# Side-chain recognition between a minibinder and a YbjN domain

The target is a bacterial YbjN domain-containing protein, and the binder is an 81-residue minibinder.

Target sequence: MTTAGQDYNRLSHPVDLVEQIACVQDWTFERSSEDELTVSVAGEWCDYHISFNWRDDLESLHMACAFDFKVPRNRIPEIYRLLVLINEQLWLGHFDIWSSEGLLLYRQGLMLNGAEPTAKQCEALLQAAIDTCERYYQAFQFVVWAGKRAEDALASTIFETEGQA

Starting binder sequence: MLVKKKAIFKVLSVLQEEGIDIESLSPEAQELLRIAISQALKIGKYVDIDEFKEELDKAAEKYPDPKLKELIDKLFELLSQ

Here is the predicted structure of the unmutated complex.
């Protein structure tokens, strides 16, 4: 029985679809509940841990990829500048910081509102996280560890990415 | 010896988790460390760890700080794993 904004009788749970994709791709994953899954993907710059959380009350699948380092307090203002510069280049999703913890993450979501999810939608979310994090990970590291200004860190990252032929 | 940048980033993260606190260094030592790291993380996918160590040793000589030397020693200990 379906009530407004709650349980829908779906053929596939969105988190089940993400798990199936992880299995096909031979990616390690950890499923902590029926609504929560974390996928681990080896990347060029680090291993990415991409978390998916389904919220029944919002009829939405939330995806977050948290980086595996903390931003020191004295670098947080420059990270704010870098976030603005990066996010204005993104069509969907955004990078965010939980400043009290220094935690950087890429976030995006999929709203269903009663619709059936598709594997292609879940694949698109995963691919967006991987591609976007790969493109910008070094810029964050340059600001945090190498002390670069946001503009310089981003310029260095764009040059290296475009130099790959 | 060339090492992937991925390995350098992982070691930096491990140092942070182990409480080897860059923020406990003097401001001068922090700045010199960042300069050395910036030189080592130039364009490309690889870092010459011999050159990286040389840059860090130069920084340690310019502003002697026992905590900086300890950080450098631990960094290359982890890189050798």
């Amino acid at each position: 029985m379906t009530t407004a904004g709650q349980d829908y009788n779906r053929l596939s749970h969105p988190v089940d679809l993400v798990e199936q994709i992880a299995c096909v791709q031979d990616w390690t994953f950890e499923r902590s509940s029926e609504d929560e899954l974390t996928v681990s993907v080896a990347g060029e710059w680090c291993d990415y841990h991409i978390s998916f959380n389904w919220r029944d009350d919002l009829e939405s699948l939330h995806m977050a990829c948290a980086f595996d380092f903390k931003v020191p307090r004295n670098r947080i203002p420059e990270i704010y500048r870098l976030l603005v510069l990066i996010n204005e280049q993104l069509w969907l999703g955004h990078f965010d910081i939980w400043s009290s913890e220094g935690l950087l993450l890429y976030r995006q979501g999929l709203m269903l509102n009663g619709a059936e999810p598709t594997a292609k939608q879940c694949e698109a979310l995963l691919q967006a996280a991987i591609d976007t994090c790969e493109r910008y990970y070094q810029a964050f590291q340059f600001v945090v560890w190498a002390g670069k200004r946001a503009e310089d860190a981003l310029a260095s990252t764009i040059f290296e990415t475009e130099g790959q032929a | 010896m060339l090492v992937k940048k991925k390995a350098i980033f992982k070691v930096l993260s491990v140092l942070q988790e182990e409480g080897i606190d860059i923020e406990s260094l003097s401001p001068e030592a922090q700045e010199l460390l960042r300069i050395a790291i910036s030189q080592a993380l130039k364009i490309g996918k690889y870092v010459d760890i011999d050159e990286f160590k040389e840059e860090l040793d130069k920084a340690a000589e310019k502003y002697p700080d026992p905590k900086l030397k300890e950080l450098i020693d631990k960094l290359f200990e982890l890189l050798s794993q």

The target's site comprises loops around Trp45 and Lys70 and a helical stretch from Tyr137 to Ala146, with Glu160 nearby. All structures and effects described here are computed predictions, and real binding may differ. Each variant is compared with the template, the best design up to that point.

## p.Lys5Leu

The p.Lys5Leu variant shows a loss of predicted affinity. In the binder's first helix, Lys5 packs against the target's Trp45, hydrogen-bonds to Gln138 and forms a salt bridge with Glu160. Leucine, lacking the amino group, only grazes Gln138. The neighbouring binder Lys6 also loses its salt bridge to target Asp47.

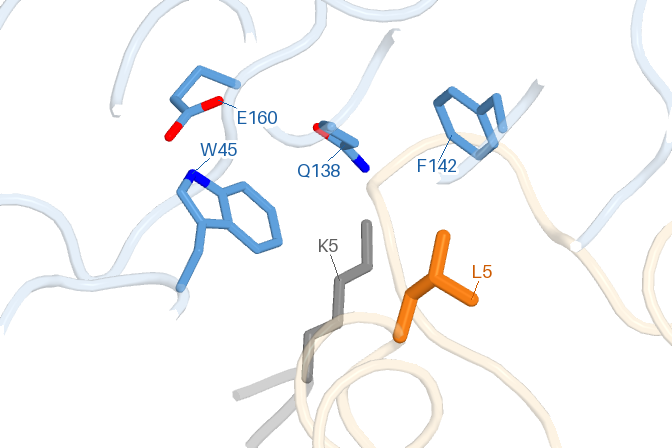
The p.Lys5Leu edit near Trp45, Gln138 and Glu160, with the old side chain gray, the new one orange and target residues blue. Each close-up shows one of several predicted models, with close polar atoms joined by dashes; the discussion ignores those that don't recur across predictions.

## p.Ser13Ala

With p.Ser13Ala, the binder's predicted affinity falls. Ser13, in the first helix, hydrogen-bonds to the backbone of target Asp68. Alanine has no hydroxyl and rests against target Phe69 instead, apparently an inadequate exchange.

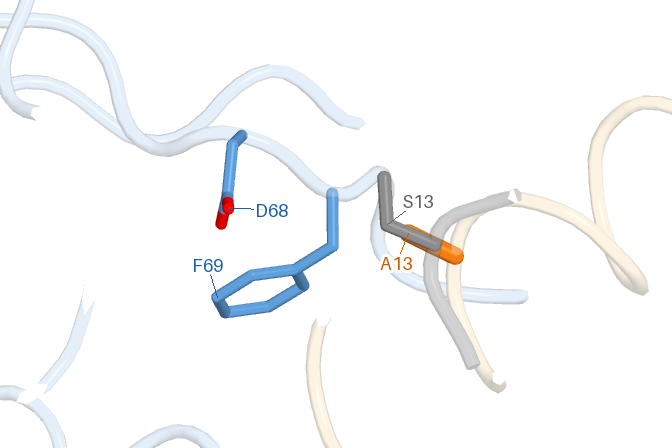
The p.Ser13Ala edit beside target Asp68 and Phe69.

## p.Lys45Ile

Modelled engagement of the target by the p.Lys45Ile variant wanes sharply. From a binder loop, Lys45 lies against target Glu44 and Trp45 and pairs its charge with Glu44. Isoleucine cannot form that salt bridge, a plausible cause, although the variant yields no reliable pose to inspect.

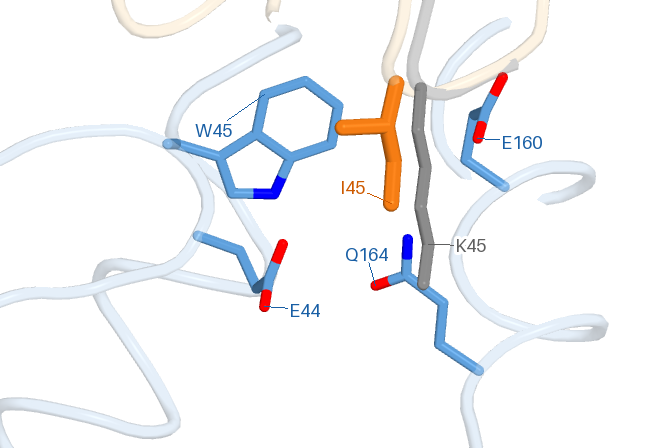
The p.Lys45Ile edit near target Glu44 and Trp45.

## p.Ile43Asn

The p.Ile43Asn edit brings a loss of predicted affinity. Ile43, in the same binder loop, only brushes target Phe159, and asparagine makes no lasting contact. So marginal a contact does little to explain the decline.

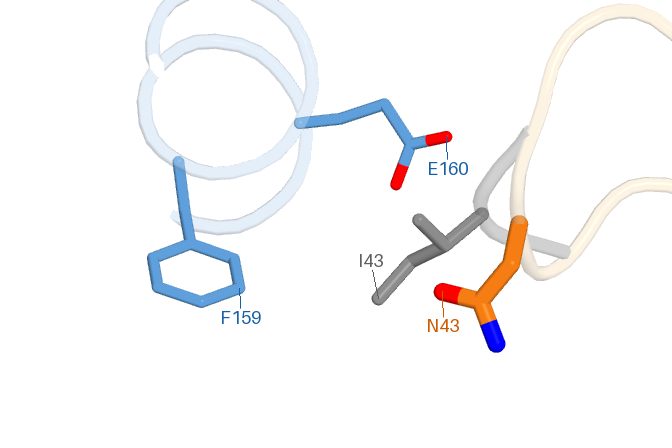
The p.Ile43Asn edit near target Phe159 and Glu160.

## p.Lys6Thr

When the binder carries p.Lys6Thr, its expected affinity falls steeply. Lys6 extends from the first helix along target Glu44, Trp45 and Cys46, hydrogen-bonding to the Gly43 backbone and pairing with Asp47. Short, uncharged threonine retains only Trp45. Nearby, binder Lys5 and Phe9 both lose hold of target Gln138, suggesting that the disturbance spreads.

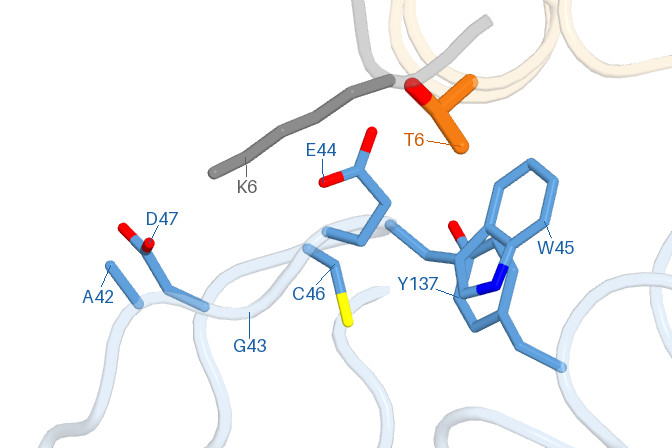
The p.Lys6Thr edit beside the target segment from Ala42 to Asp47.

## p.Gln16Leu

Predicted engagement weakens greatly in the p.Gln16Leu variant. Gln16, in the first helix, packs against target Lys70 and hydrogen-bonds to its backbone. Leucine leaves the pose uncertain; the missing amide may be responsible.

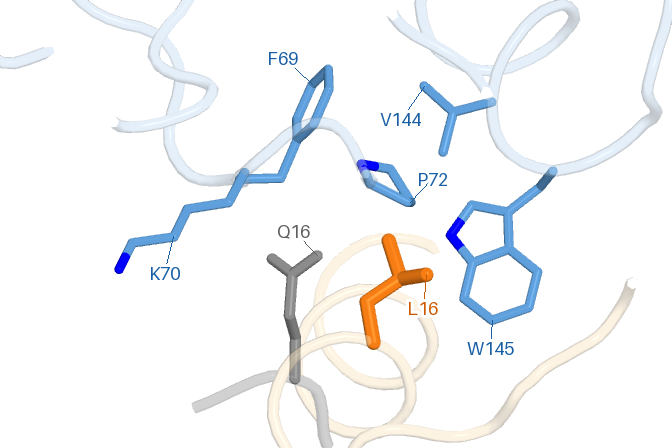
The p.Gln16Leu edit near target Phe69, Lys70 and Trp145.

## p.Phe9Leu

The p.Phe9Leu variant registers a large loss of predicted affinity. Phe9 projects from the first helix among target Trp45, Tyr137, Gln138 and Gln141. No dependable pose emerges with leucine, which probably cannot fill this space as a broad, flat ring does.

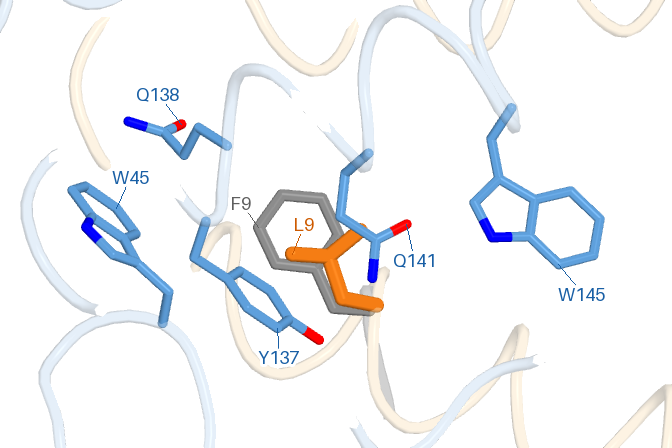
The p.Phe9Leu variant laid onto the earlier design's pose, near target Trp45, Tyr137, Gln138 and Gln141.

## p.Ser38Phe

Modified by p.Ser38Phe, the binder falls far in computed affinity. Ser38, in the second helix, sits against target Ala146. A phenyl ring may be too bulky for so close an approach, but the variant's placement is too uncertain to establish a clash.

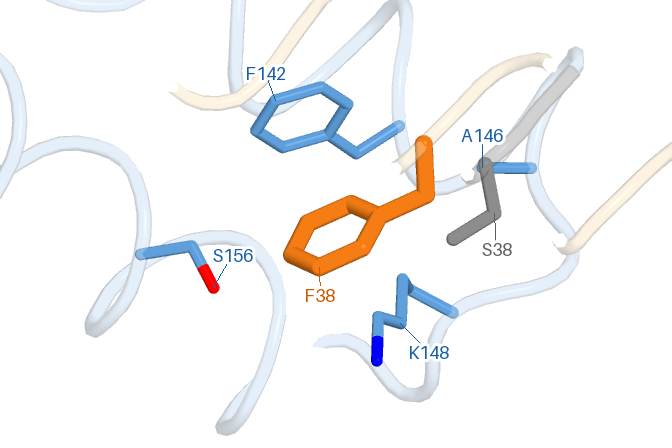
The p.Ser38Phe edit near target Phe142, Ala146 and Lys148.

## p.Ile22Ala

Engagement by the p.Ile22Ala variant is predicted to wane markedly. The binder's loop residue Ile22 rests on target Trp145. Alanine gives no credible pose, and its methyl group presumably covers too little of the indole ring.

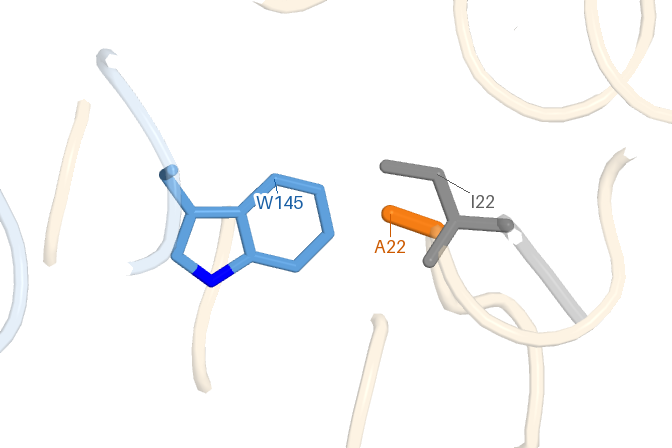
The p.Ile22Ala edit beside target Trp145.

## p.Phe9Tyr

The p.Phe9Tyr variant shows a gain in predicted affinity and becomes the template. Tyrosine preserves the ring's packing with target Trp45, Tyr137, Gln138 and Gln141 and adds a hydrogen bond to Gln138. That bond likely accounts for the gain, which comes even though binder Ser38 loses contact with target Ala146.

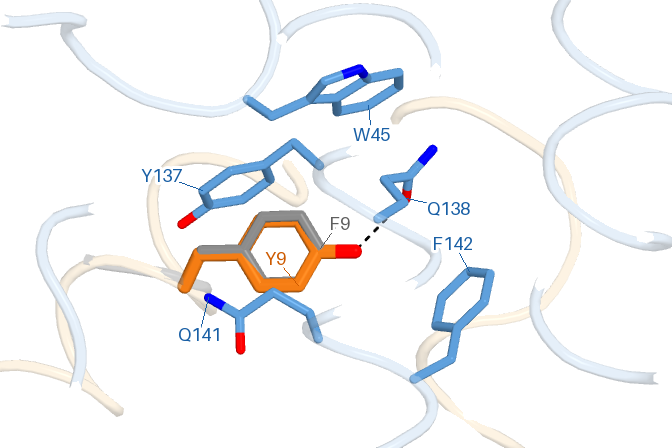
The p.Phe9Tyr edit among target Trp45, Tyr137, Gln138 and Gln141.

## p.Arg34Lys

Adding p.Arg34Lys to the Tyr9 template makes expected affinity fall sharply. Arg34, in the second helix, packs against target Ala146 and Gly147 while lying near the like charge of Arg75. Lysine keeps both the packing and the charge proximity, so the contacts leave this loss unexplained.

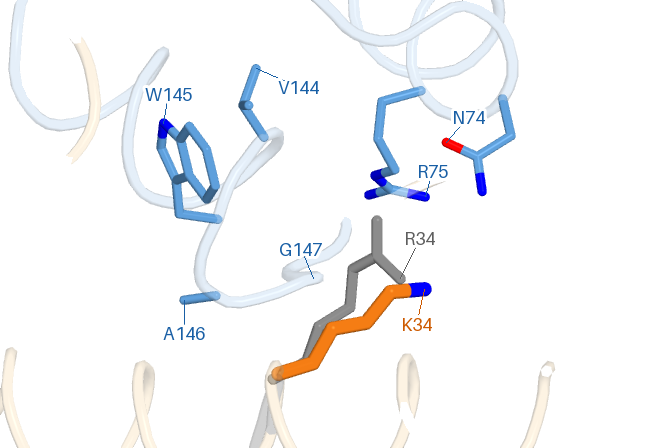
The p.Arg34Lys edit near target Arg75, Ala146 and Gly147.

## p.Gln16Lys

Modelled engagement by the p.Gln16Lys variant fades severely. The template's Gln16 still hydrogen-bonds to the backbone of target Lys70, whereas lysine produces no trustworthy pose. Since leucine also fares badly, the position seems to need glutamine's particular shape and neutral amide.

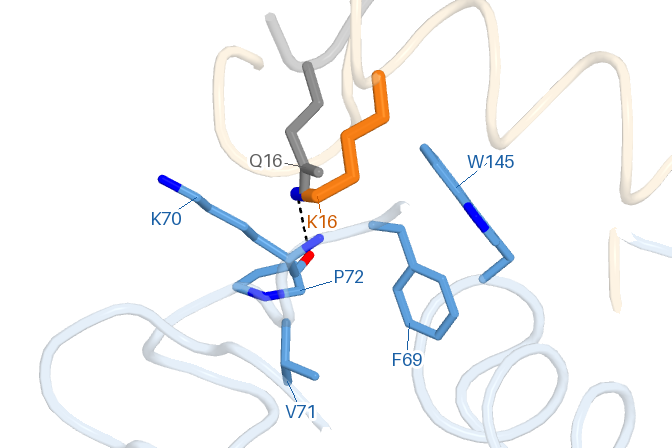
The p.Gln16Lys edit near target Lys70, Pro72 and Trp145.

## p.Gly44Asn

For p.Gly44Asn, the prediction is a large loss of affinity. In this template, the binder's loop residue Gly44 lightly touches target Trp45 and Glu160. Asparagine only skims Glu160; elsewhere, binder Lys6 loses its packing on target Glu44, while binder Ile22 gains contact with Trp145. These modest shifts hardly account for the size of the loss.

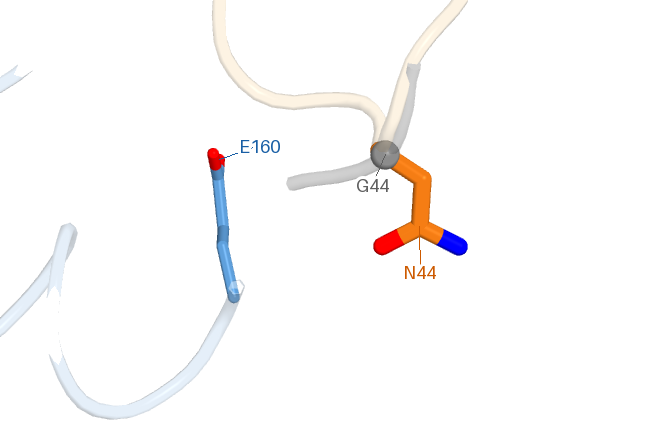
The p.Gly44Asn edit near target Glu160.

## p.Gly44Lys

With p.Gly44Lys, predicted affinity drops steeply. Glycine's light contacts disappear, and lysine finds no steady partner despite the nearby target Glu160. Both replacements at this position suggest that the loop depends on glycine's small size or backbone freedom.

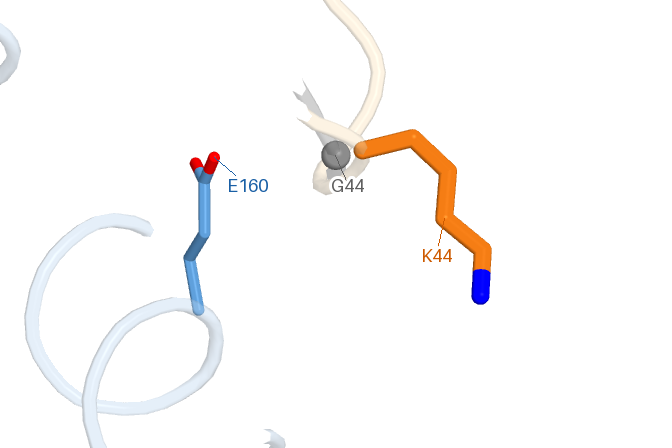
The p.Gly44Lys edit near target Glu160.

## p.Ile37Asp

Computed engagement by the p.Ile37Asp variant declines greatly. Ile37, in the second helix, packs against target Trp145 and Ala146. Aspartate yields no reliable pose, probably because burying a carboxylate against this nonpolar surface is costly.

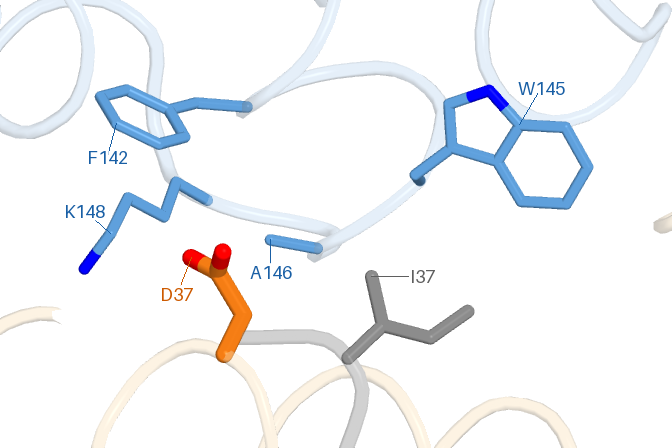
The p.Ile37Asp edit near target Phe142, Trp145 and Ala146.

## p.Tyr9Arg

The p.Tyr9Arg variant incurs a large loss of predicted affinity. Tyr9 supplies both ring packing and a hydrogen bond to target Gln138. Arginine can donate hydrogen bonds but is flexible and charged, and its pose is unresolved. Together with the leucine result, this points to a preference for an aromatic ring.

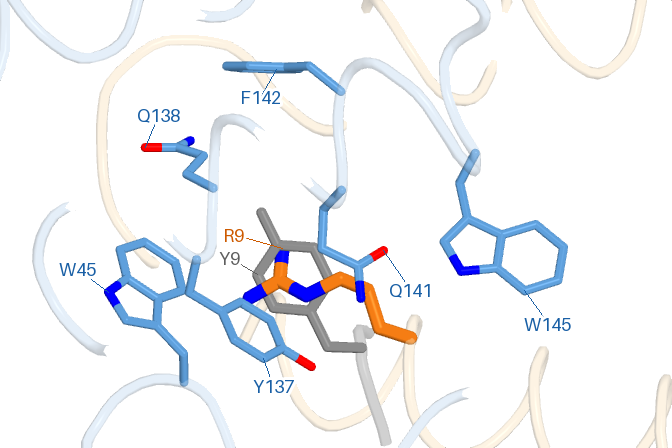
The p.Tyr9Arg edit among target Trp45, Tyr137, Gln138 and Gln141.

## p.Arg34Gln

Through p.Arg34Gln, the binder's predicted affinity rises, and the variant becomes the template, retaining Tyr9. Glutamine keeps the packing on target Ala146 and Gly147 without placing a positive charge beside Arg75. Relief of repulsion is the likely benefit, and one that lysine could not offer.

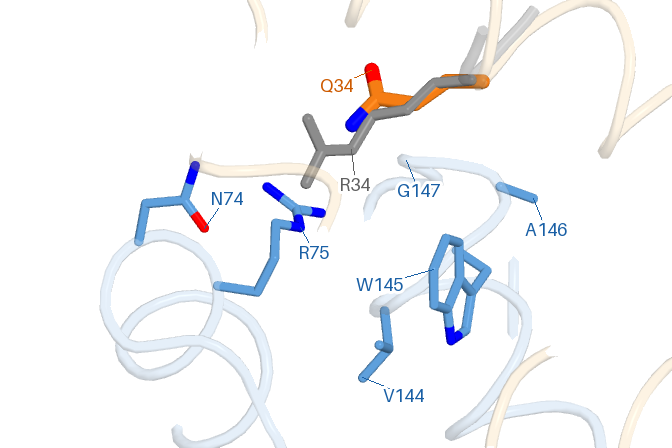
The p.Arg34Gln edit near target Arg75, Ala146 and Gly147.

## p.Ile22Pro

Predicted engagement by the p.Ile22Pro variant persists essentially unchanged, and the template keeps Ile22. Proline packs against target Trp145 as isoleucine does. Its ring apparently supplies the nonpolar surface that alanine lacks.

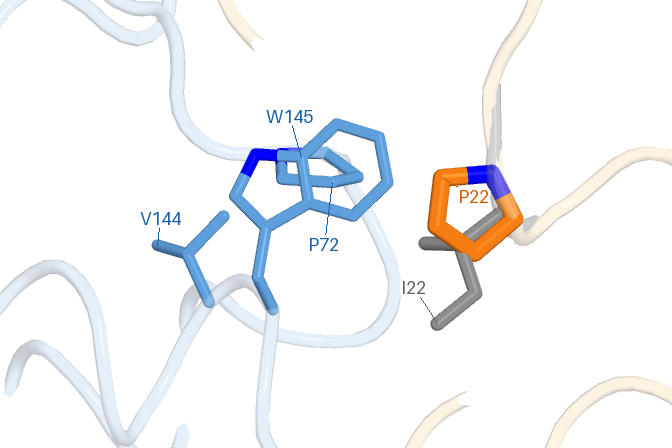
The p.Ile22Pro edit near target Pro72, Val144 and Trp145.

## The resulting design

The best design combines p.Phe9Tyr and p.Arg34Gln. It is predicted to bind far better than the starting design, with a confidently modelled interface.

Final binder sequence: MLVKKKAIYKVLSVLQEEGIDIESLSPEAQELLQIAISQALKIGKYVDIDEFKEELDKAAEKYPDPKLKELIDKLFELLSQ

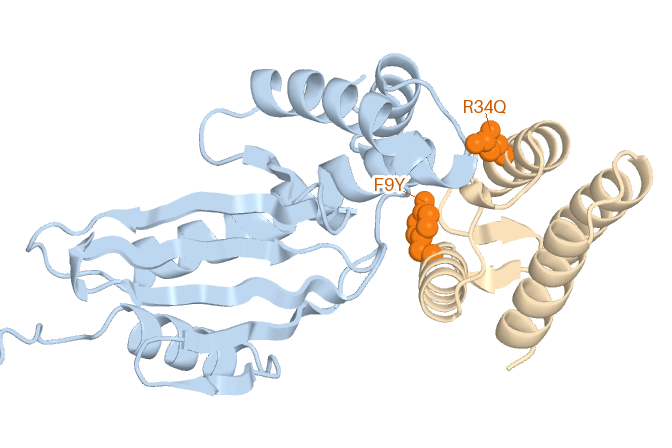
The final complex, with the target pale blue, the binder pale orange and the side chains changed by p.Phe9Tyr and p.Arg34Gln as orange spheres.

## What the target asks of a binder

The predictions favor an aromatic ring at binder position 9, preferably tyrosine, among target Trp45, Tyr137, Gln138 and Gln141. They also favor lysines at positions 5, 6 and 45, facing target Glu160, Asp47 and Glu44 respectively. Position 34, near target Arg75, does better with neutral glutamine than with either positive residue tried.

Binder Ser13 and Gln16 supply hydrogen bonds to the target backbone at Asp68 and Lys70. Target Trp145 calls for nonpolar cover from isoleucine at 37 and isoleucine or proline at 22. Binder Leu12, Glu23 and Leu41 also make contact but remain untested.

The predictions argue against removing these salt bridges and hydrogen bonds, shrinking position 22 to alanine, placing an acid at 37 or a bulky ring at 38, and replacing Ile43 with asparagine or giving Gly44 a side chain.